A minibinder for a DUF1033 family protein

Target, DUF1033 family protein from unclassified Sporosarcina: MYEVVYMKADFEPWWMFEEWREYSVTSKTFTDSQSMQEHLQQLIEEMLPQFDYYEHRKGCFHAFWSDSEKHYCEGCEGDSQIYHGIIVLFNDRPNLS
Starting binder, a 75-residue minibinder: QSEKELKAQIRSIASFFDLLYEEGAIDKSKSDEEIAASLDAAYEKATGIDPEKSEIFQSALVRLLNHMKKNPAFQ

Modelled complex:
């Protein structure tokens, strides 16, 4: 069972802090890899032109961000960078490649 | 004081740690003490803040290093 999670957080998606699912915005599941990959590619293609920066790691973590999108953090000494992330899971674990 | 504030503080320096990891500044062959000393120095150079006087940095340092060691994304 594959899952493609779109999330919005003040940390990069590859950190996967224990509470990371609290930042999930949408999620979609697939039984086969090909359908999952087609959906993932469509998301990446839609997001690439919307953001200044993109980085992906380990085949399953994708981060999109722009310098202009930040969140004020009261407990910090300034603004935190906002990351739009995609995590691909297989059987509830990162789909590492 | 709260766990929620602590988690937010840890997240606020995570990108700094990630940058150092990507630059190869975190040498896994070194002891935890040597790695921590290198991160202290990098933090002071980047911010001008004495790392020993930053409660945010000190509380986050050990937690982030331990999290990185357990996280496949940082292998």
């Amino acid at each position: 069972m594959y899952e493609v999670v779109y999330m919005k957080a003040d940390f990069e998606p590859w950190w996967m802090f224990e509470e990371w699912r609290e930042y999930s915005v949408t999620s979609k599941t697939f039984t086969d890899s090909q359908s999952m990959q087609e959906h993932l590619q469509q998301l990446i293609e839609e997001m690439l032109p919307q953001f200044d920066y993109y980085e992906h790691r380990k085949g399953c973590f994708h981060a999109f961000w722009s310098d202009s999108e930040k969140h004020y953090c009261e407990g910090c000494e300034g603004d935190s960078q906002i990351y739009h992330g995609i995590i691909v899971l297989f059987n509830d674990r990162p789909n590492l490649s | 004081q709260s766990e929620k504030e602590l988690k937010a503080q840890i997240r606020s320096i995570a990108s700094f740690f990630d940058l150092l990891y990507e630059e190869g500044a975190i040498d896994k062959s070194k002891s935890d003490e040597e790695i921590a000393a290198s991160l202290d120095a990098a933090y002071e150079k980047a911010t001008g803040i004495d790392p020993e006087k930053s409660e945010i940095f000190q509380s986050a340092l050990v937690r982030l290093l331990n999290h990185m060691k357990k996280n496949p994304a940082f292998q």

Every structure and every change in binding described here is computed, not measured.

1. How would the mutation Y21E change the binder's engagement with the target?
Prediction: It weakens engagement by a large margin, so the starting design remains the incumbent. Y21 sits on the binder's helix 1 and has no lasting contact with the target. E21 swaps a neutral aromatic ring for a negative charge, and the model no longer settles on a dependable pose. The contacts do not explain so large a drop.

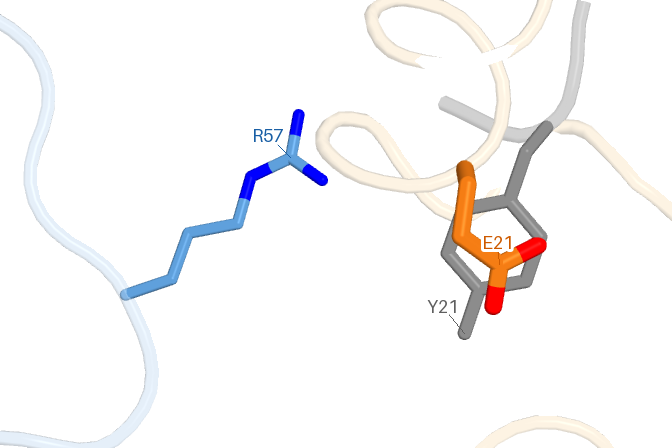
Close-up of Y21E laid onto the earlier design's pose, with the old side chain gray, the new one orange and the target's R57 blue. Only one of the repeated predictions is pictured each time, with dashes for its possible hydrogen bonds; the text follows the consensus of the predictions, so the two can differ.

2. Statement: the mutation S15L would impair recognition of the target. True?
Prediction: True, recognition would be impaired, and the incumbent stays. S15, on the binder's helix 1, hydrogen-bonds to the target's E12 and Y83. L15 yields no pose reliable enough to read contacts from. A likely reason is that leucine's side chain is nonpolar and cannot replace those hydrogen bonds.

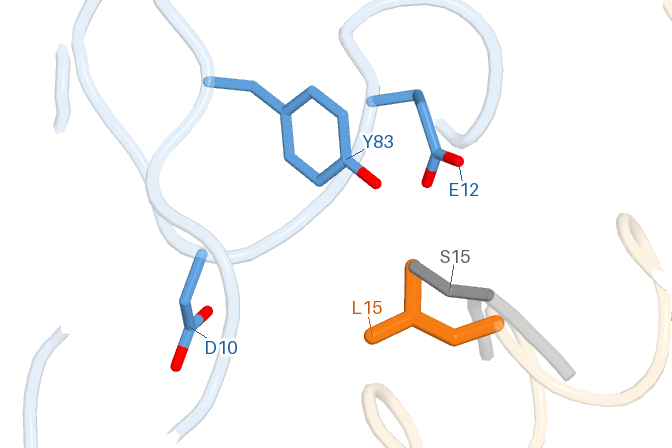
Close-up of S15L, with the target's D10, E12 and Y83.

3. Explain how K7E, Q9N and S15M, made together, change binding to the target.
Prediction: They erode binding, and the incumbent stays. All three positions are on helix 1. K7 only brushes the target's E19, Q9 hydrogen-bonds through its side chain to the backbone of G75, and S15 bonds to E12 and Y83. With the mutations in place, the modelled interface is too uncertain to interpret. Methionine is a poor stand-in for serine's hydrogen bonding, which may contribute, but the three changes cannot be separated.

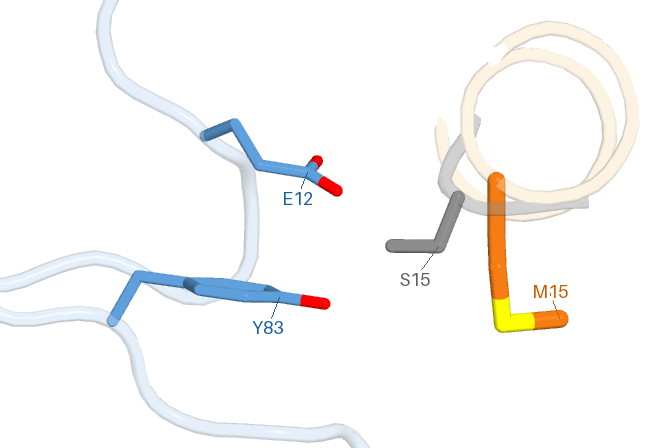
Close-up of S15M, with the target's E12 and Y83.

4. How would A14L and D18T together change the binder's engagement with the target?
Prediction: They weaken engagement severely, and the incumbent stays. On helix 1, A14 nestles against the target's W15 and F17. D18 forms a salt bridge with R57 and a hydrogen bond with W14, though it also lies near the like-charged E12. The pair leaves no trustworthy pose. Leucine may be too bulky where alanine fits, and threonine has no charge to offer, but this round cannot say which matters more.

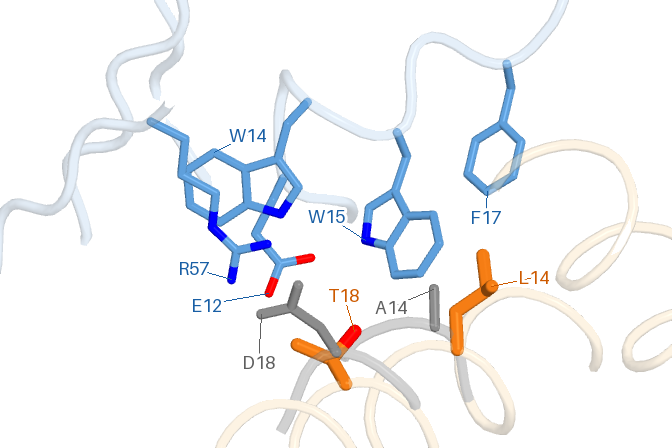
Close-up of A14L and D18T, with the target's E12, W14, W15, F17 and R57.

5. Statement: D18R, E22W and H67M together would impair recognition of the target. True?
Prediction: True, recognition would be badly impaired, and the incumbent stays. D18 and E22, both on helix 1, each form a salt bridge with the target's R57. H67, on helix 3, lies against W15 and F17 and hydrogen-bonds to the backbone of W15. The altered design has no clear binding pose. One plausible cause is the combined loss of E22's charge and H67's hydrogen bond, but no single mutation can be blamed.

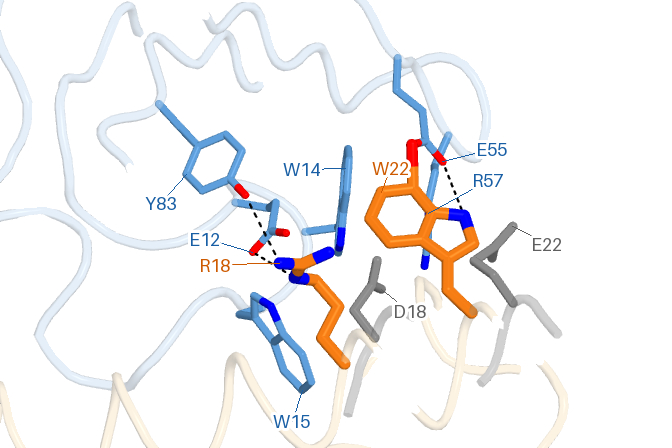
Close-up of D18R and E22W, with the target's E12, W14, W15, E55, R57 and Y83.

6. Explain how K7E and E22D together change binding to the target.
Prediction: They leave binding about as it is, so the incumbent stays. On helix 1, D22 keeps E22's salt bridge with the target's R57 and its like-charged neighbor E55, but loses the packing against R57. E7 gives up K7's slight touch on E19. Elsewhere, D18 gains a hydrogen bond to W15, while S12 loses its packing on C76 and S15 its bonds to E12 and Y83. Aspartate carries the same negative charge as glutamate, which probably helps the pose survive.

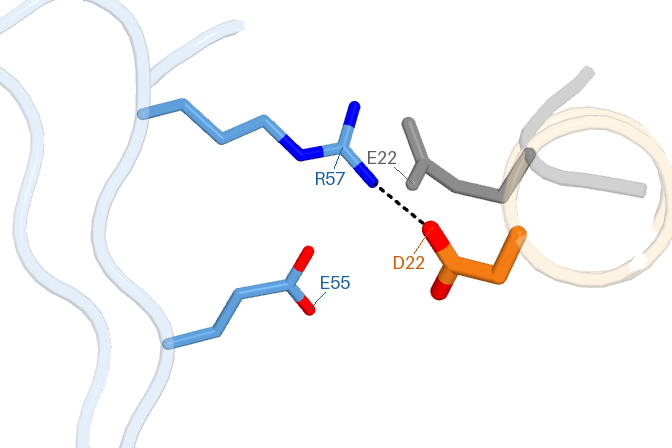
Close-up of E22D, with the target's E55 and R57.

7. How would Q9H, H67A and F74Q together change the binder's engagement with the target?
Prediction: They weaken engagement by a wide margin, and the incumbent stays. Q9 on helix 1 bonds to the backbone of the target's G75, H67 on helix 3 bonds to the backbone of W15 and packs on W15 and F17, and F74 in the binder's C-terminal loop packs on W14 and W15. The model finds no stable arrangement for the replacements. Two aromatic side chains leave an aromatic patch of the target, a likely cost, though the round does not isolate either.

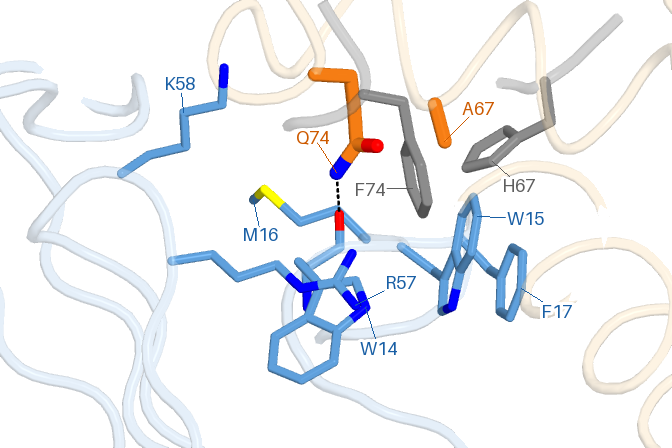
Close-up of H67A and F74Q, with the target's W14, W15, M16, F17, R57 and K58.

8. Statement: F16I, K28A and K30M together would impair recognition of the target. True?
Prediction: Not true; recognition would improve. The design carrying I16, A28 and M30 becomes the incumbent. F16 is on helix 1, K28 and K30 are in a loop, and none has a steady target contact before or after. Nearby, D18 gains packing on the target's E12 and a hydrogen bond to W15, while S15 loses its bonds to E12 and Y83 and E22 its packing on R57. These mixed shifts do not explain the gain, and the three mutations share the credit.

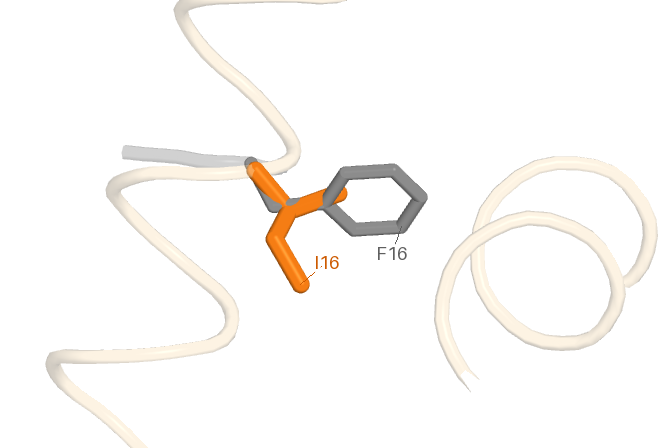
Close-up of F16I, with no target residue close enough to be drawn.

9. Explain how the mutation R11M changes binding to the target.
Prediction: It erodes binding, and the incumbent stays. On helix 1, R11 forms salt bridges with the target's D10 and E19, hydrogen-bonds to Y23, and packs on F11, F17 and Y23. With M11, the predicted complex loses its definition. Methionine can still offer a nonpolar surface but carries no charge, so the missing salt bridges are a reasonable explanation.

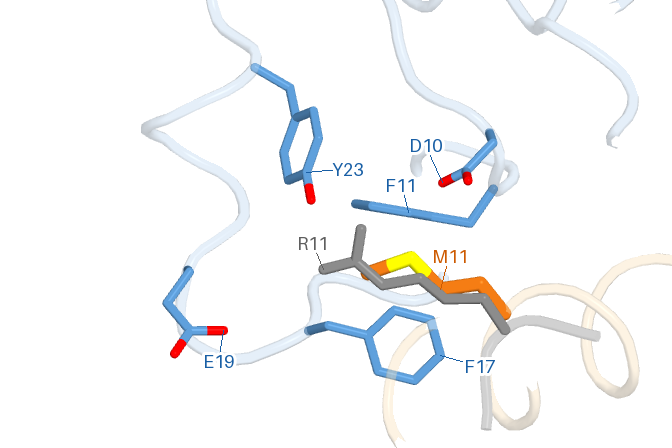
Close-up of R11M, with the target's D10, F11, F17, E19 and Y23.

10. How would R11T, L64Y and A73Y together change the binder's engagement with the target?
Prediction: They weaken engagement heavily, and the incumbent stays. R11 makes the charged contacts just described, L64 on helix 3 packs on the target's W15 and F17, and A73 in the C-terminal loop packs on W14 and F61. No firm pose emerges for the triple mutant. Threonine cannot supply arginine's charge, and tyrosine is far larger than alanine; either could hurt, but their shares are unknown.

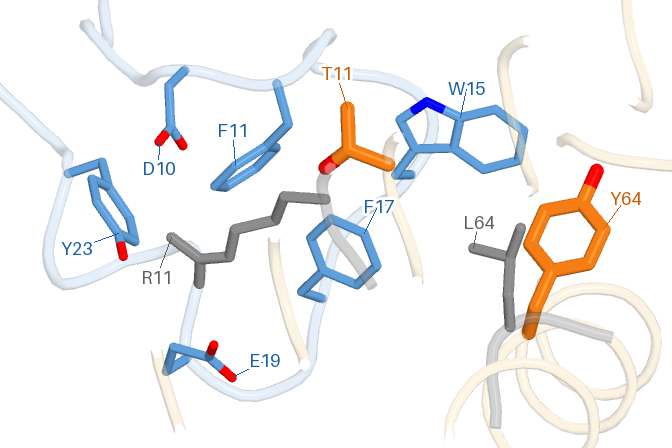
Close-up of R11T and L64Y, with the target's D10, F11, W15, F17, E19 and Y23.

11. Statement: K7R and N71Y together would impair recognition of the target. True?
Prediction: True, recognition would be greatly impaired, and the incumbent stays. K7 on helix 1 only grazes the target's E19, and K7R keeps the positive charge. N71, in the C-terminal loop, uses its side chain to hydrogen-bond to the backbone of W14 and W15. The new pair gives no pose worth reading. Tyrosine's much greater bulk at 71 is the likelier problem, though the mutations were not tried apart.

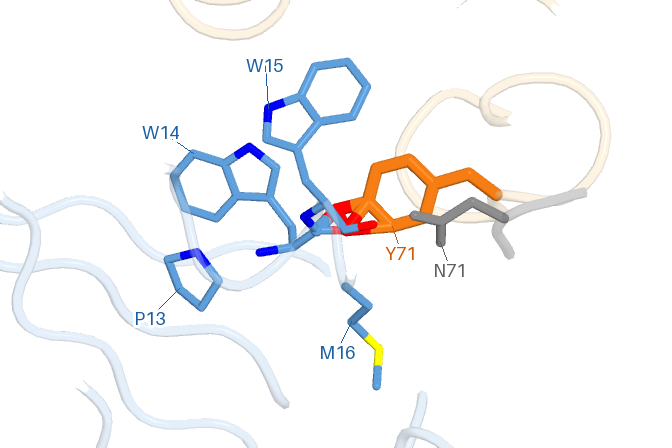
Close-up of N71Y, with the target's P13, W14, W15 and M16.

12. Explain how S15N and Y21E together change binding to the target.
Prediction: They boost binding, and the design with N15 and E21 added becomes the incumbent. On helix 1, N15 lightly touches the target's D10, E12 and Y83, where S15 had only slight contact with D10. E21 forms a salt bridge with R57, which Y21 merely brushed, while D18 loses its own salt bridge with R57. Opposite charges plausibly favor E21 here. Yet Y21E alone did badly in the starting design, so its benefit may depend on N15 or on the changes already carried.

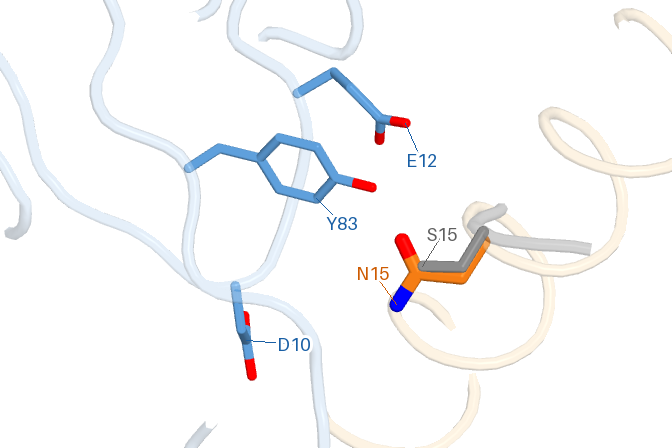
Close-up of S15N, with the target's D10, E12 and Y83.

13. How would the mutation A73L change the binder's engagement with the target?
Prediction: It weakens engagement, and the incumbent stays. In the C-terminal loop, A73 packs on the target's W14 and F61; L73 packs on M16, F61 and L96 instead. Meanwhile N71 loses its hydrogen bonds to the backbone of W14 and W15, and F74 its packing on W14. The larger side chain probably disturbs its neighbors, costing more than its own new contacts return.

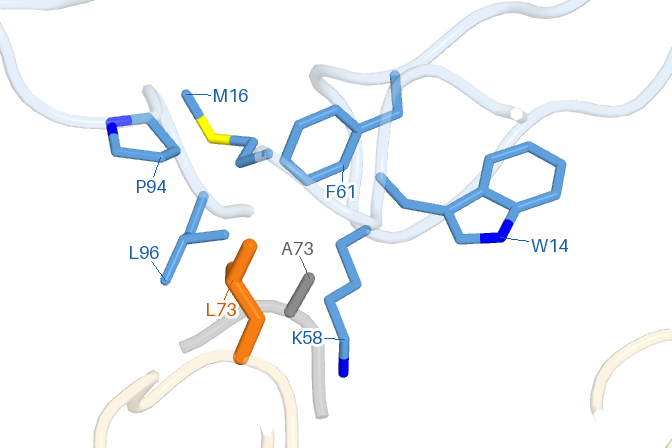
Close-up of A73L, with the target's W14, M16, K58, F61, P94 and L96.

14. Statement: the mutation R11K would impair recognition of the target. True?
Prediction: True, recognition would be impaired, and the incumbent stays. On helix 1, K11 still packs on the target's D10, F11 and F17, keeps the salt bridge with D10, and even gains a hydrogen bond to Y23. The listed contacts therefore do not account for the loss. Positive charge alone does not appear to be enough at this position.

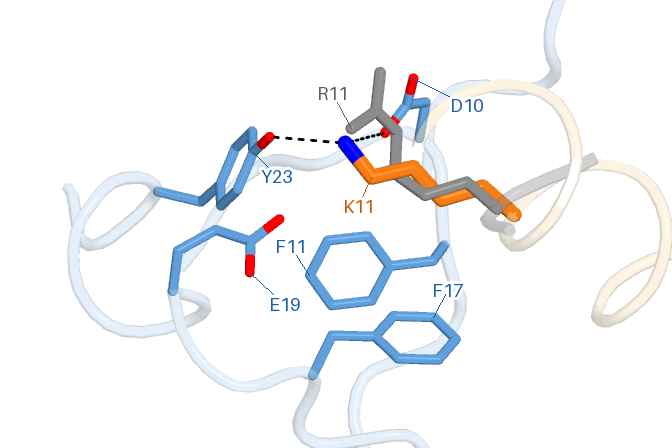
Close-up of R11K, with the target's D10, F11, F17, E19 and Y23.

15. Explain how the mutation D18K changes binding to the target.
Prediction: It boosts binding, and the design with K18 added becomes the incumbent. On helix 1, D18 sits near the like-charged E12 of the target while packing on E12 and W15 and hydrogen-bonding to W15. K18 packs on E12 and W65 and forms a salt bridge with E55, at the price of lying near the like-charged R57. N15 gains a hydrogen bond to the backbone of Q81, and L64 loses its packing on F17. A positive charge probably suits the acidic E12 and E55 better than a negative one.

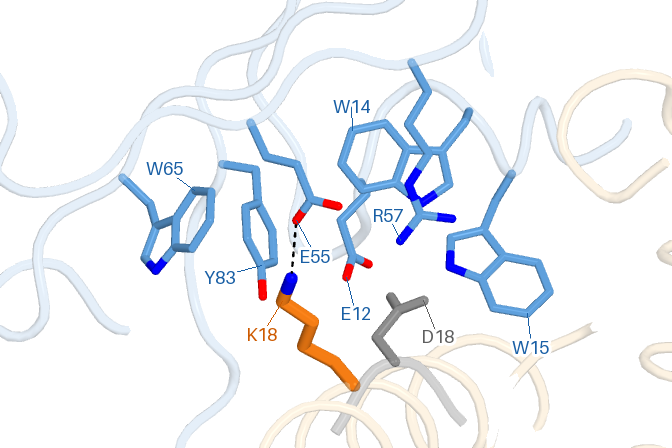
Close-up of D18K, with the target's E12, W14, W15, E55, R57, W65 and Y83.

16. How would I10V, R63Y and L64K together change the binder's engagement with the target?
Prediction: They weaken engagement drastically, and the incumbent stays. I10 on helix 1 packs on the target's F17; on helix 3, R63 just reaches E18 and L64 packs on W15. The triple mutant has no convincing pose. Lysine places a charge where a nonpolar side chain met W15, a possible cause that this round cannot isolate.

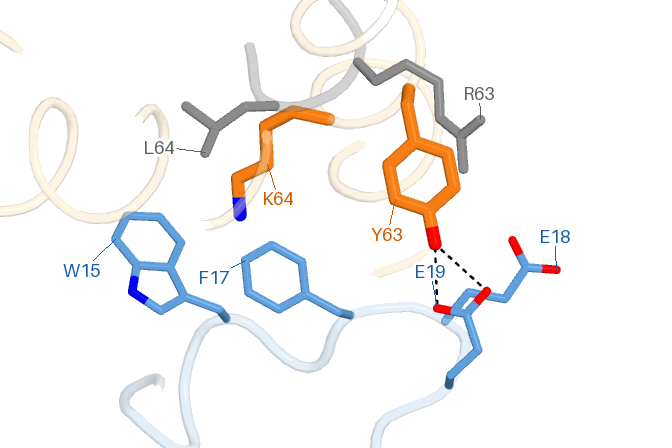
Close-up of R63Y and L64K, with the target's W15, F17, E18 and E19.

17. Statement: the mutation I26V would impair recognition of the target. True?
Prediction: Not true; recognition stays about steady, and the incumbent stays. Position 26 lies in a loop without steady target contact in either form. A8 gains packing on the target's G75, with no clear benefit. Valine and isoleucine are similar nonpolar side chains, which fits the small effect.

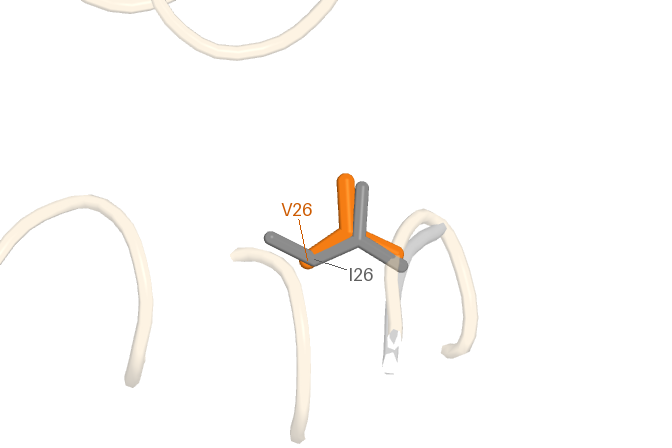
Close-up of I26V, with no target residue close enough to be drawn.

The best design overall carries F16I, K28A, K30M, S15N, Y21E and D18K, and is predicted to bind far better than the starting one.

Final binder: QSEKELKAQIRSIANIFKLLEEEGAIDASMSDEEIAASLDAAYEKATGIDPEKSEIFQSALVRLLNHMKKNPAFQ

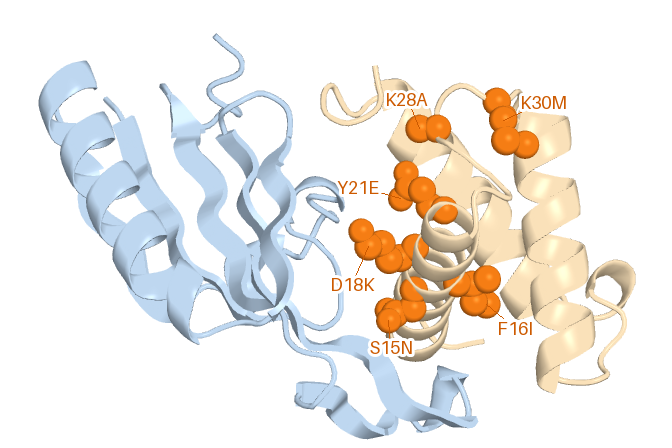
The whole final complex, with the target pale blue, the binder pale orange, and the side chains that differ from the start as orange spheres.

What does this target want from a binder? The predictions favor a helix 1 that matches charge to charge. Position 11 wants arginine: methionine and lysine each do worse alone. Position 18 favors lysine, near the target's E12 and E55, over aspartate. Glutamate at 21 can pair with R57, but it helps only in the later design, alongside S15N. Position 15 favors a small polar side chain; leucine alone does worse, and asparagine does well in company with E21.

Around the target's W14, W15 and F17, the final model relies on A14, F17, L64, H67, M68 and F74, a mostly nonpolar and aromatic set, with N71 bonding to the backbone of W14 and W15. Changes at 14, 64, 67, 71 and 74 all fail, but only in combinations, so keeping these residues is the cautious choice rather than a proven need. Position 73 favors small alanine, since leucine alone does worse. Avoid removing charge at 11, placing bulk at 73, or putting a nonpolar side chain at 15. The gain from F16I, K28A and K30M is a reminder that mutations away from the interface can matter for reasons the contacts do not show.